Interviewer: The target is an L,D-transpeptidase from Gammaproteobacteria: MNNTPEQILNTKDLTNKHGDSPDGKLIHVSVNLQQLALYAHDQLLQRWPVSTALNGIGNRNGSFKTPTGIHRIAEMIGDGTVPGTVFKGRVATDQCVDPDARPSATDEDLITSRILWLQGLEPGINQGGEVDSHQRYIYIHGTANEARIGEPVSQGCIRMTNTDVITLFEQVKPGTLVVIHA

The starting minibinder is: EEERILEAAMREIRREVPGLSRGELREIRRLGRKSARKAVRVNDWQSFNKILYALYRDLKRMGLKMSEIAKAYKIMSAALREVFKLALRRRAAQ

Structure prediction before any mutation:
């Protein structure tokens, strides 16, 4: 992730406008870099590769694009589940992918390990009507197709490796701000 | 204090996973203590979660049912998270 000094300085503006993020945490997602960065109190803690939408950025319902703008984590699902647990409709199933197995180039993207369900905070941009990130089920989540992490191949969500999303999950809470940008 | 946290976790595992043998409980305790010793020596969540993943692999190698693994892992990982957080707080106080 290549966060510019301007983006770092703007973190205070975001928290002033949208309220303090728990524990001073802030997530930045760079679509161009295919990277997610976690900050605490304006200091970079960790940076991870991601996979965002194949179709690029866009906020409209049904576009299959990754929405931009200011979001927060609305709900966190999967706490304590074994790595690789498969989720259907935000409910853990009995199926579990093996994160140590050789990556497969499957056409199907299974949601695994953890779900961070996002909510847009900008009415008319990513909240409400035809541009609602929460109603589009935009998540940060684990994937069975870890081989493609670093390449934009999703249908809108932000995919991470199973290990990385679990590590992120431990450090954030509902309410944590998430800024998605090019 | 780590031992107290781990002991409470083992009591909960015994209660919540009733099909485990005495030998299986002993092995889970050994794995938990091994993981806790490592957890107090790491300084970041990524290193800590590698320890948890190793615990998961070790539980799988025991040949337990997946339902037993899931319950034991959930309980033990919560305990180990407390151990790790305690170790972080102690370092921050120095």
């Amino acid at each position: 992730m290549n966060n510019t000094p301007e983006q770092i300085l703007n973190t205070k503006d975001l928290t002033n406008k949208h309220g303090d993020s728990p524990d001073g945490k802030l997530i930045h997602v760079s679509v161009n870099l295919q990277q997610l960065a976690l900050y605490a109190h304006d200091q970079l803690l960790q940076r991870w590769p991601v996979s965002t939408a194949l179709n690029g950025i866009g906020n409209r319902n049904g576009s299959f694009k990754t929405p931009t703008g200011i979001h927060r984590i609305a709900e966190m699902i999967g706490d304590g589940t074994v790595p690789g647990t498969v989720f259907k409709g935000r409910v853990a199933t009995d199926q579990c992918v093996d994160p140590d197995a050789r990556p497969s180039a499957t056409d199907e993207d299974l949601i695994t390990s953890r779900i961070l369900w996002l909510q847009g905070l900008e009415p008319g941009i990513n909240q409400g009507g035809e541009v609602d990130s929460h109603q589009r089920y935009i998540y940060i989540h684990g994937t069975a197709n870890e081989a493609r992490i670093g390449e934009p191949v999703s249908q809108g969500c932000i995919r991470m490796t199973n290990t990385d999303v679990i590590t992120l999950f431990e450090q954030v809470k509902p309410g944590t701000l998430v800024v998605i940008h090019a | 204090e780590e031992e107290r946290i781990l002991e409470a976790a083992m009591r909960e595992i015994r209660r919540e996973v009733p099909g485990l043998s005495r030998g299986e409980l002993r092995e889970i305790r050994r794995l938990g203590r091994k993981s806790a010793r490592k957890a107090v020596r790491v300084n970041d969540w990524q290193s800590f979660n590698k320890i948890l993943y190793a615990l998961y692999r070790d539980l799988k190698r025991m040949g337990l049912k997946m339902s037993e693994i899931a319950k034991a892992y959930k309980i033990m990982s919560a305990a180990l998270r407390e151990v790790f957080k305690l170790a972080l707080r102690r370092r921050a106080a120095q």

Designer: All structures and binding effects here are computational predictions, not experimental measurements.

Interviewer: How does K60N, in the binder's third helix, change affinity for the target?

Designer: It probably lowers it sharply, as the prediction no longer settles on a bound position. Lys60 has no lasting contact with the target, so the contacts don't explain the loss.

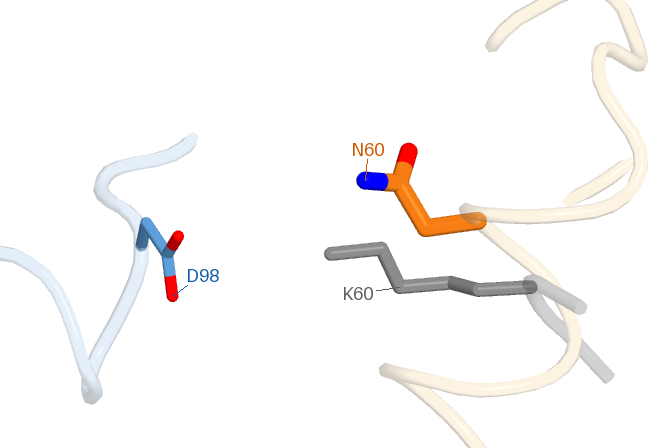
K60N near target Asp98, with the old side chain gray, the new one orange and the target blue. In every panel, a dashed line is a polar contact in that particular model; a bond that most other predictions lack is treated as absent in the text.

Interviewer: Does Y53K, in the same helix, improve binding?

Designer: No, predicted binding is far worse. Tyr53 rests against target Pro83, Pro99 and Asp100 and hydrogen-bonds to that aspartate, while the lysine variant cannot be placed reliably. A flexible, charged chain likely makes a poor substitute for a ring against prolines.

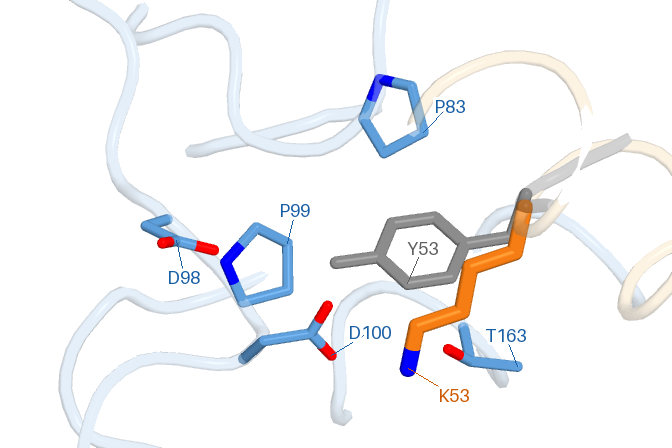
Y53K laid onto the template's pose, near target Pro83, Pro99 and Asp100.

Interviewer: Does R57E, one turn along, make this a better binder?

Designer: No, a much worse one in the predictions, with no dependable bound arrangement. Arg57 forms a salt bridge with target Asp100, which glutamate would presumably repel.

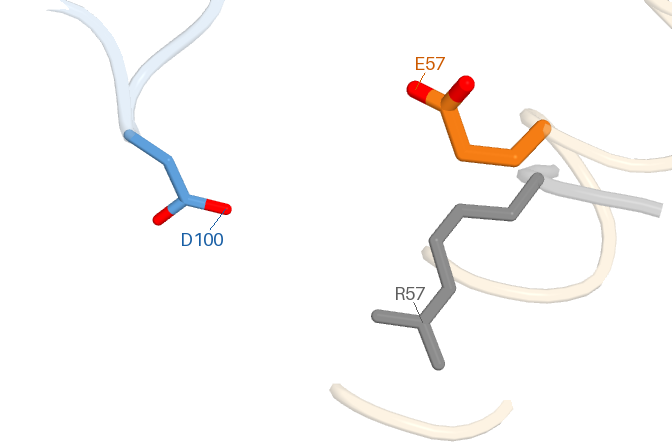
R57E beside target Asp100.

Interviewer: Would you call N49H, also in helix 3, a gain, a loss or neutral?

Designer: A large predicted loss. Asn49 hydrogen-bonds to target Thr167, and with histidine the binder's placement becomes uncertain. The ring may be too bulky here.

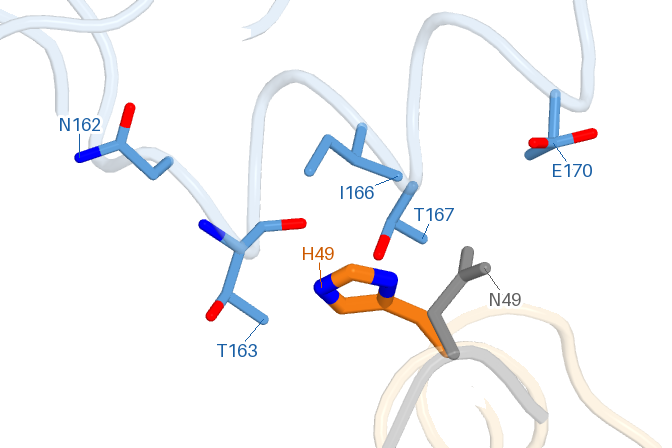
N49H near target Thr163, Ile166 and Thr167.

Interviewer: Is N49K predicted to bind more strongly?

Designer: No, it appears to bind far more weakly. Again no convincing complex emerges, which suggests that a long, charged side chain fits poorly where asparagine meets target Thr167.

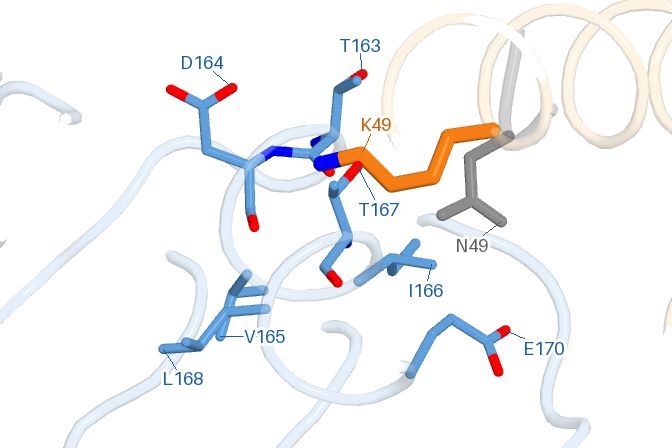
N49K laid onto the template's pose, near target Thr163, Ile166 and Thr167.

Interviewer: What does Y53W do to affinity?

Designer: It is expected to lower it greatly. Tryptophan still lies against target Pro83 and Pro99 and reaches Asn162, but loses tyrosine's packing and hydrogen bond with Asp100. An aromatic ring alone seems insufficient; tyrosine's size or hydroxyl may matter.

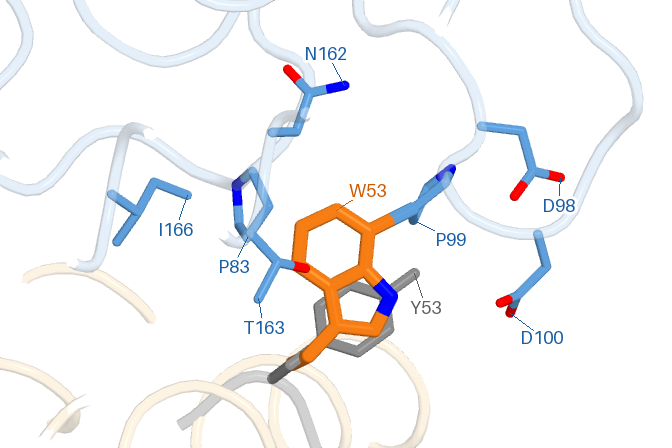
Y53W among target Pro83, Pro99, Asp100 and Asn162.

Interviewer: Does Y73R, in the binder's fourth helix, improve binding?

Designer: No, it makes modelled binding much worse. Tyr73 covers the target loop at Thr81, Val82 and Pro83, whereas the arginine variant finds no clear seat. That largely nonpolar patch probably suits a ring better than a charge.

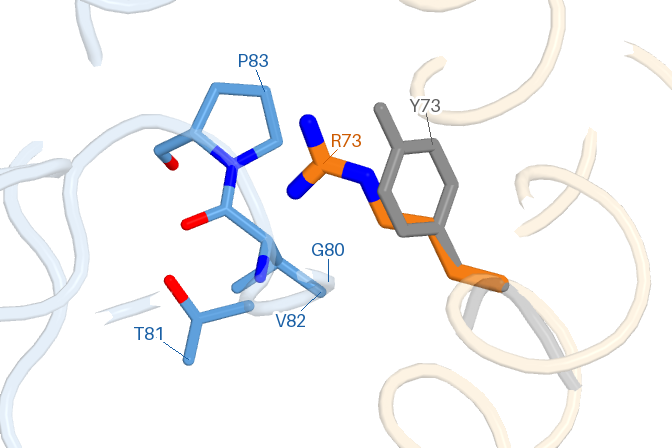
Y73R laid onto the template's pose, beside target Thr81, Val82 and Pro83.

Interviewer: Does A70K, also in helix 4, make a better binder?

Designer: Yes, it is predicted to. Alanine only grazes target Val82. Lysine lies against that valine and hydrogen-bonds to the backbone of target Asp94, so its length apparently supplies both packing and reach. A70K joins the template, the best design so far.

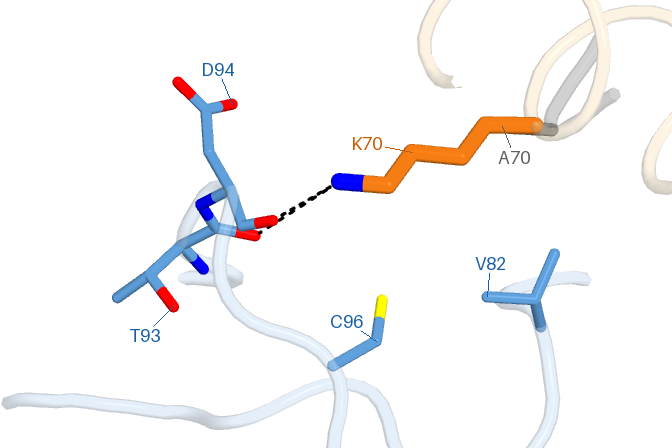
A70K near target Val82 and Asp94.

Interviewer: On this template, is N49H a gain, a loss or neutral?

Designer: A large computed loss again. This time histidine contacts target Pro83, Thr163 and Ile166, trading asparagine's hydrogen bond to Thr167 for one to Thr163. Added contacts need not mean a better fit, and accommodating the ring may shift the helix unfavorably.

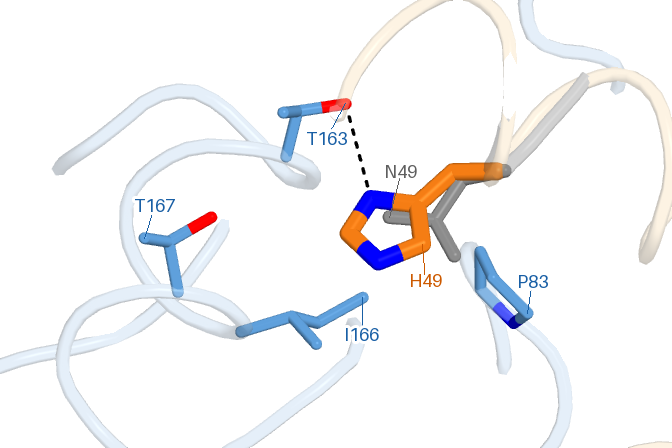
N49H with the template laid onto the new pose, near target Pro83, Thr163, Ile166 and Thr167.

Interviewer: Is K74E, in helix 4, predicted to bind more strongly?

Designer: No, much more weakly. Lys74 sits against target Gly80, while glutamate only brushes Gly80 and Thr81. Besides losing packing, it may be repelled by nearby target Asp79.

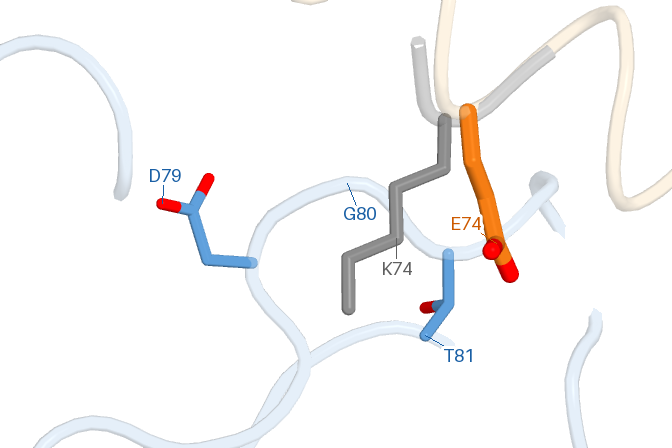
K74E beside target Asp79, Gly80 and Thr81.

Interviewer: How does R81K, further along that helix, change affinity?

Designer: It raises predicted affinity. Arginine forms a salt bridge with target Glu170 but sits near the target's positive Arg114. Lysine keeps the bridge and packing with Glu170, adds a bridge to target Asp79, and seems to ease the repulsion. The template takes on R81K.

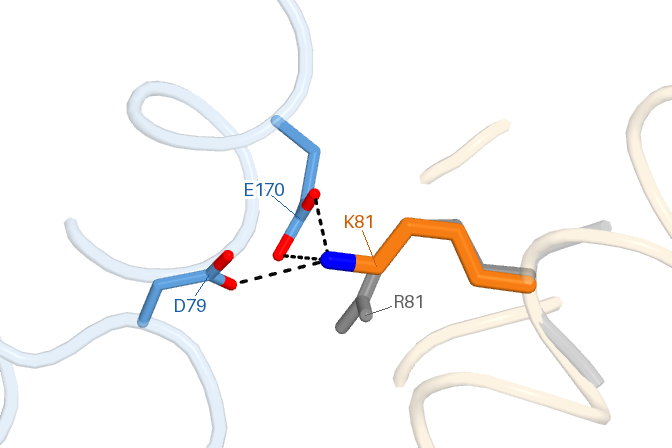
R81K with target Asp79 and Glu170.

Interviewer: Does E16V, in the binder's first helix, improve binding?

Designer: No, it is computed to be roughly neutral. Neither glutamate nor valine stays in contact with the target, which probably explains the indifference. The template keeps Glu16.

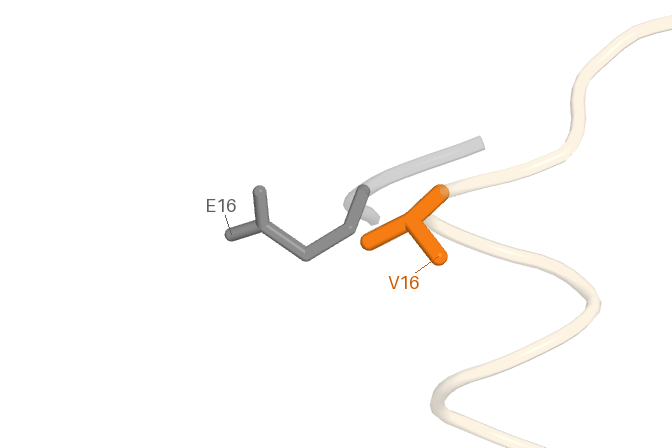
E16V, with no target residue close enough to be drawn.

Interviewer: Does K70N make this a better binder?

Designer: No, a worse one by prediction. Asparagine scarcely reaches target Val82 and loses the hydrogen bond to the Asp94 backbone. Binder Tyr53 gains a hydrogen bond to target Asp100, apparently too little to compensate. Like alanine, asparagine seems too short.

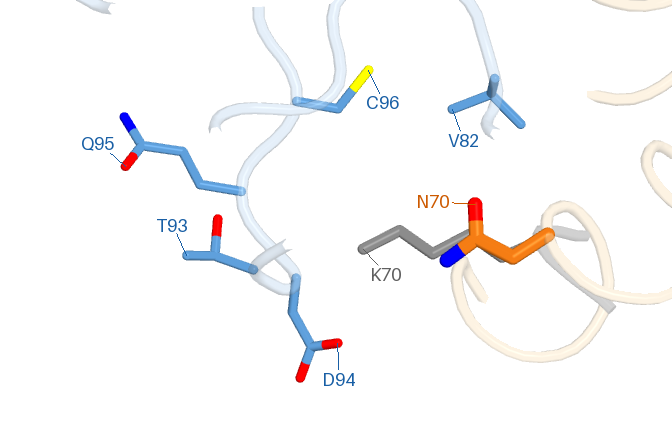
K70N near target Val82 and Asp94.

Interviewer: How would you label Y73L: gain, loss or neutral?

Designer: A large predicted loss. Tyrosine's packing on target Thr81, Val82 and Pro83 gives way to an unsettled complex. Since both leucine and arginine fare badly, the loop may need a broad, flat ring, beyond mere hydrophobicity or length.

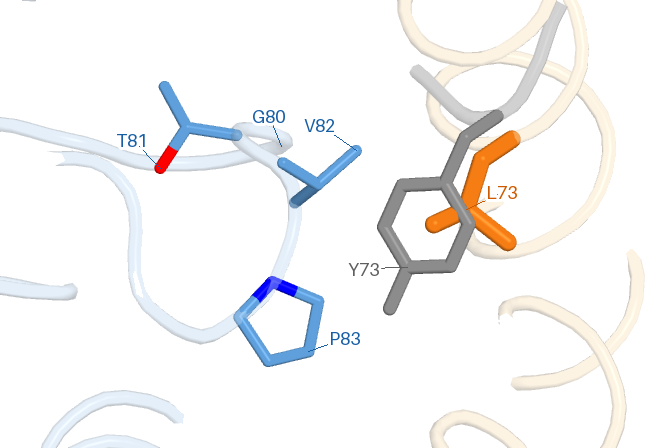
Y73L beside target Thr81, Val82 and Pro83.

Interviewer: Is N49V predicted to bind more strongly?

Designer: Yes, it appears to. In the current template, Asn49 only skims target Ile166 and Thr167, and valine nestles against both. Binder Gln46 also gains hydrogen bonds to target Trp48 and Asp164, plus packing against Thr167. A compact, nonpolar side chain seems to suit this target helix where the larger histidine and lysine do not. N49V is carried forward.

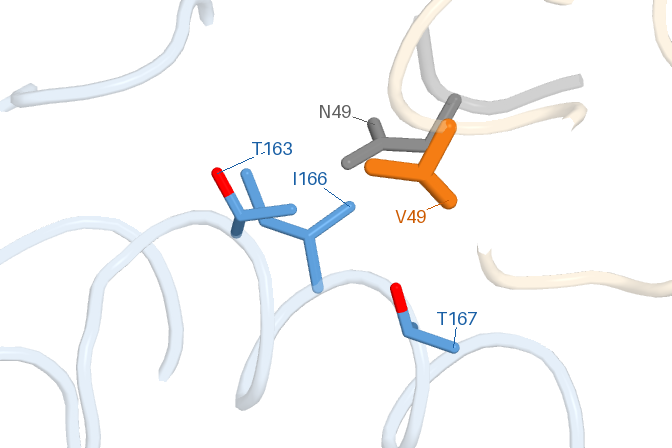
N49V near target Thr163, Ile166 and Thr167.

Interviewer: How does Q46E, in the binder's third helix, affect affinity?

Designer: Predicted affinity is about unchanged. Glutamate keeps the hydrogen bond to the target's own Gln46, but loses those to Trp48 and Asp164 and the packing on Thr167, and brings a like charge near Asp164. The contacts don't explain why this is tolerated. The template keeps glutamine.

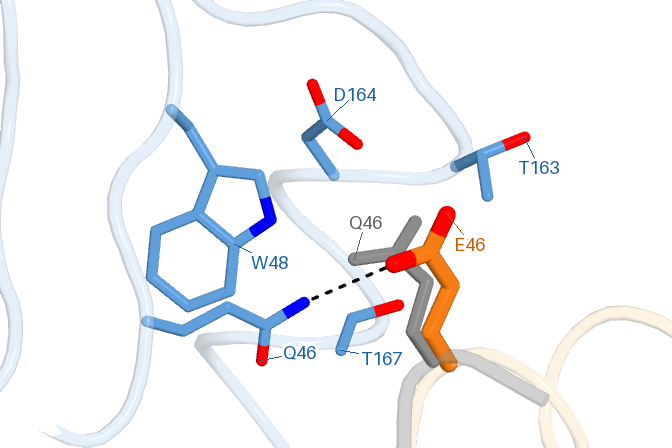
Q46E near target Gln46, Trp48, Asp164 and Thr167.

Interviewer: Does R57I improve binding?

Designer: No, it is roughly neutral in the predictions. Isoleucine gives up the salt bridge to target Asp100 and makes no persistent contact. The bridge therefore looks dispensable, and the R57E loss more likely reflects repulsion, although that trial uses an earlier template. Arg57 stays.

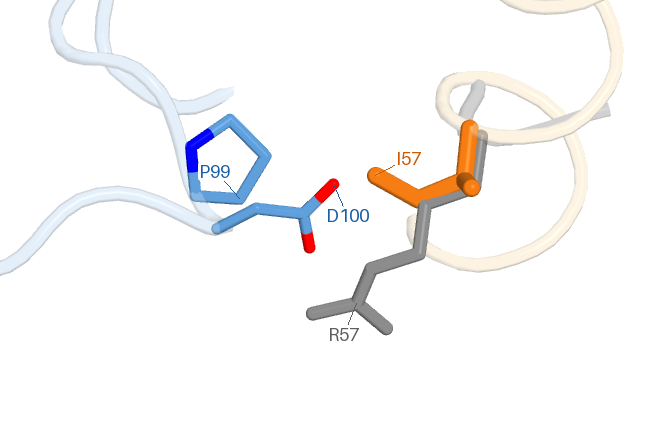
R57I near target Pro99 and Asp100.

Interviewer: Does W45H, early in helix 3, make a better binder?

Designer: No, its modelled binding is about the same. Both rings lie against target Glu170 and Gln171, so the smaller one seems sufficient. The template retains Trp45.

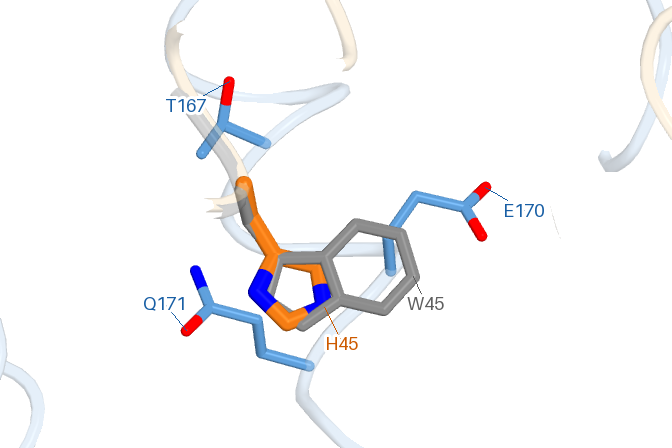
W45H near target Thr167, Glu170 and Gln171.

Interviewer: Which design ranks best overall?

Designer: The one combining A70K, R81K and N49V, which is predicted to bind far better than the start, with a confidently modelled interface: EEERILEAAMREIRREVPGLSRGELREIRRLGRKSARKAVRVNDWQSFVKILYALYRDLKRMGLKMSEIKKAYKIMSAALKEVFKLALRRRAAQ

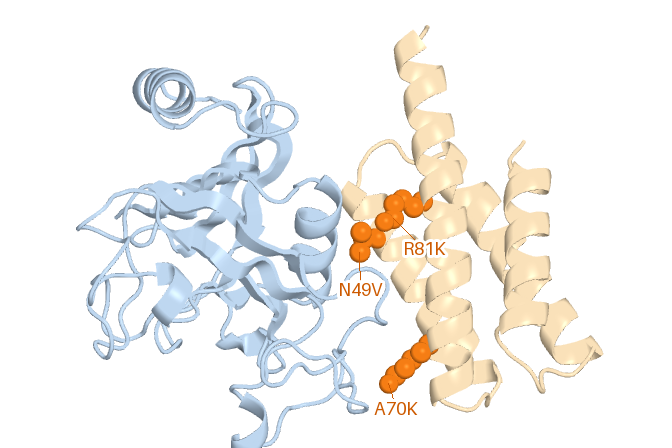
The final complex, with the target pale blue, the binder pale orange and the side chains changed by N49V, A70K and R81K as orange spheres.

Interviewer: What does this target want from a binder?

Designer: The predictions favor an interface carried by helices 3 and 4, with tyrosines around the target's Pro83 loop. Binder Tyr73 covers target Thr81 through Pro83, and binder Tyr56, never varied, meets Val82 and Pro83. In the final design, binder Tyr53 contacts target Pro83, Thr163 and Ile166 and hydrogen-bonds to the Thr163 backbone.

They also favor a compact, nonpolar residue at binder position 49, against target Ile166 and Thr167. Lysines suit helix 4: position 70 reaches target Asp94, position 74 rests on Gly80, and position 81 bridges Asp79 and Glu170. Binder positions 45, 46 and 57 touch the target but allow some latitude.

They disfavor replacing binder Tyr53 or Tyr73, placing a large side chain at 49, shortening Lys70, or putting negative charge at 57 or 74, near the target's acidic loops. Binder Lys60 also appears worth keeping, though its contacts don't show why.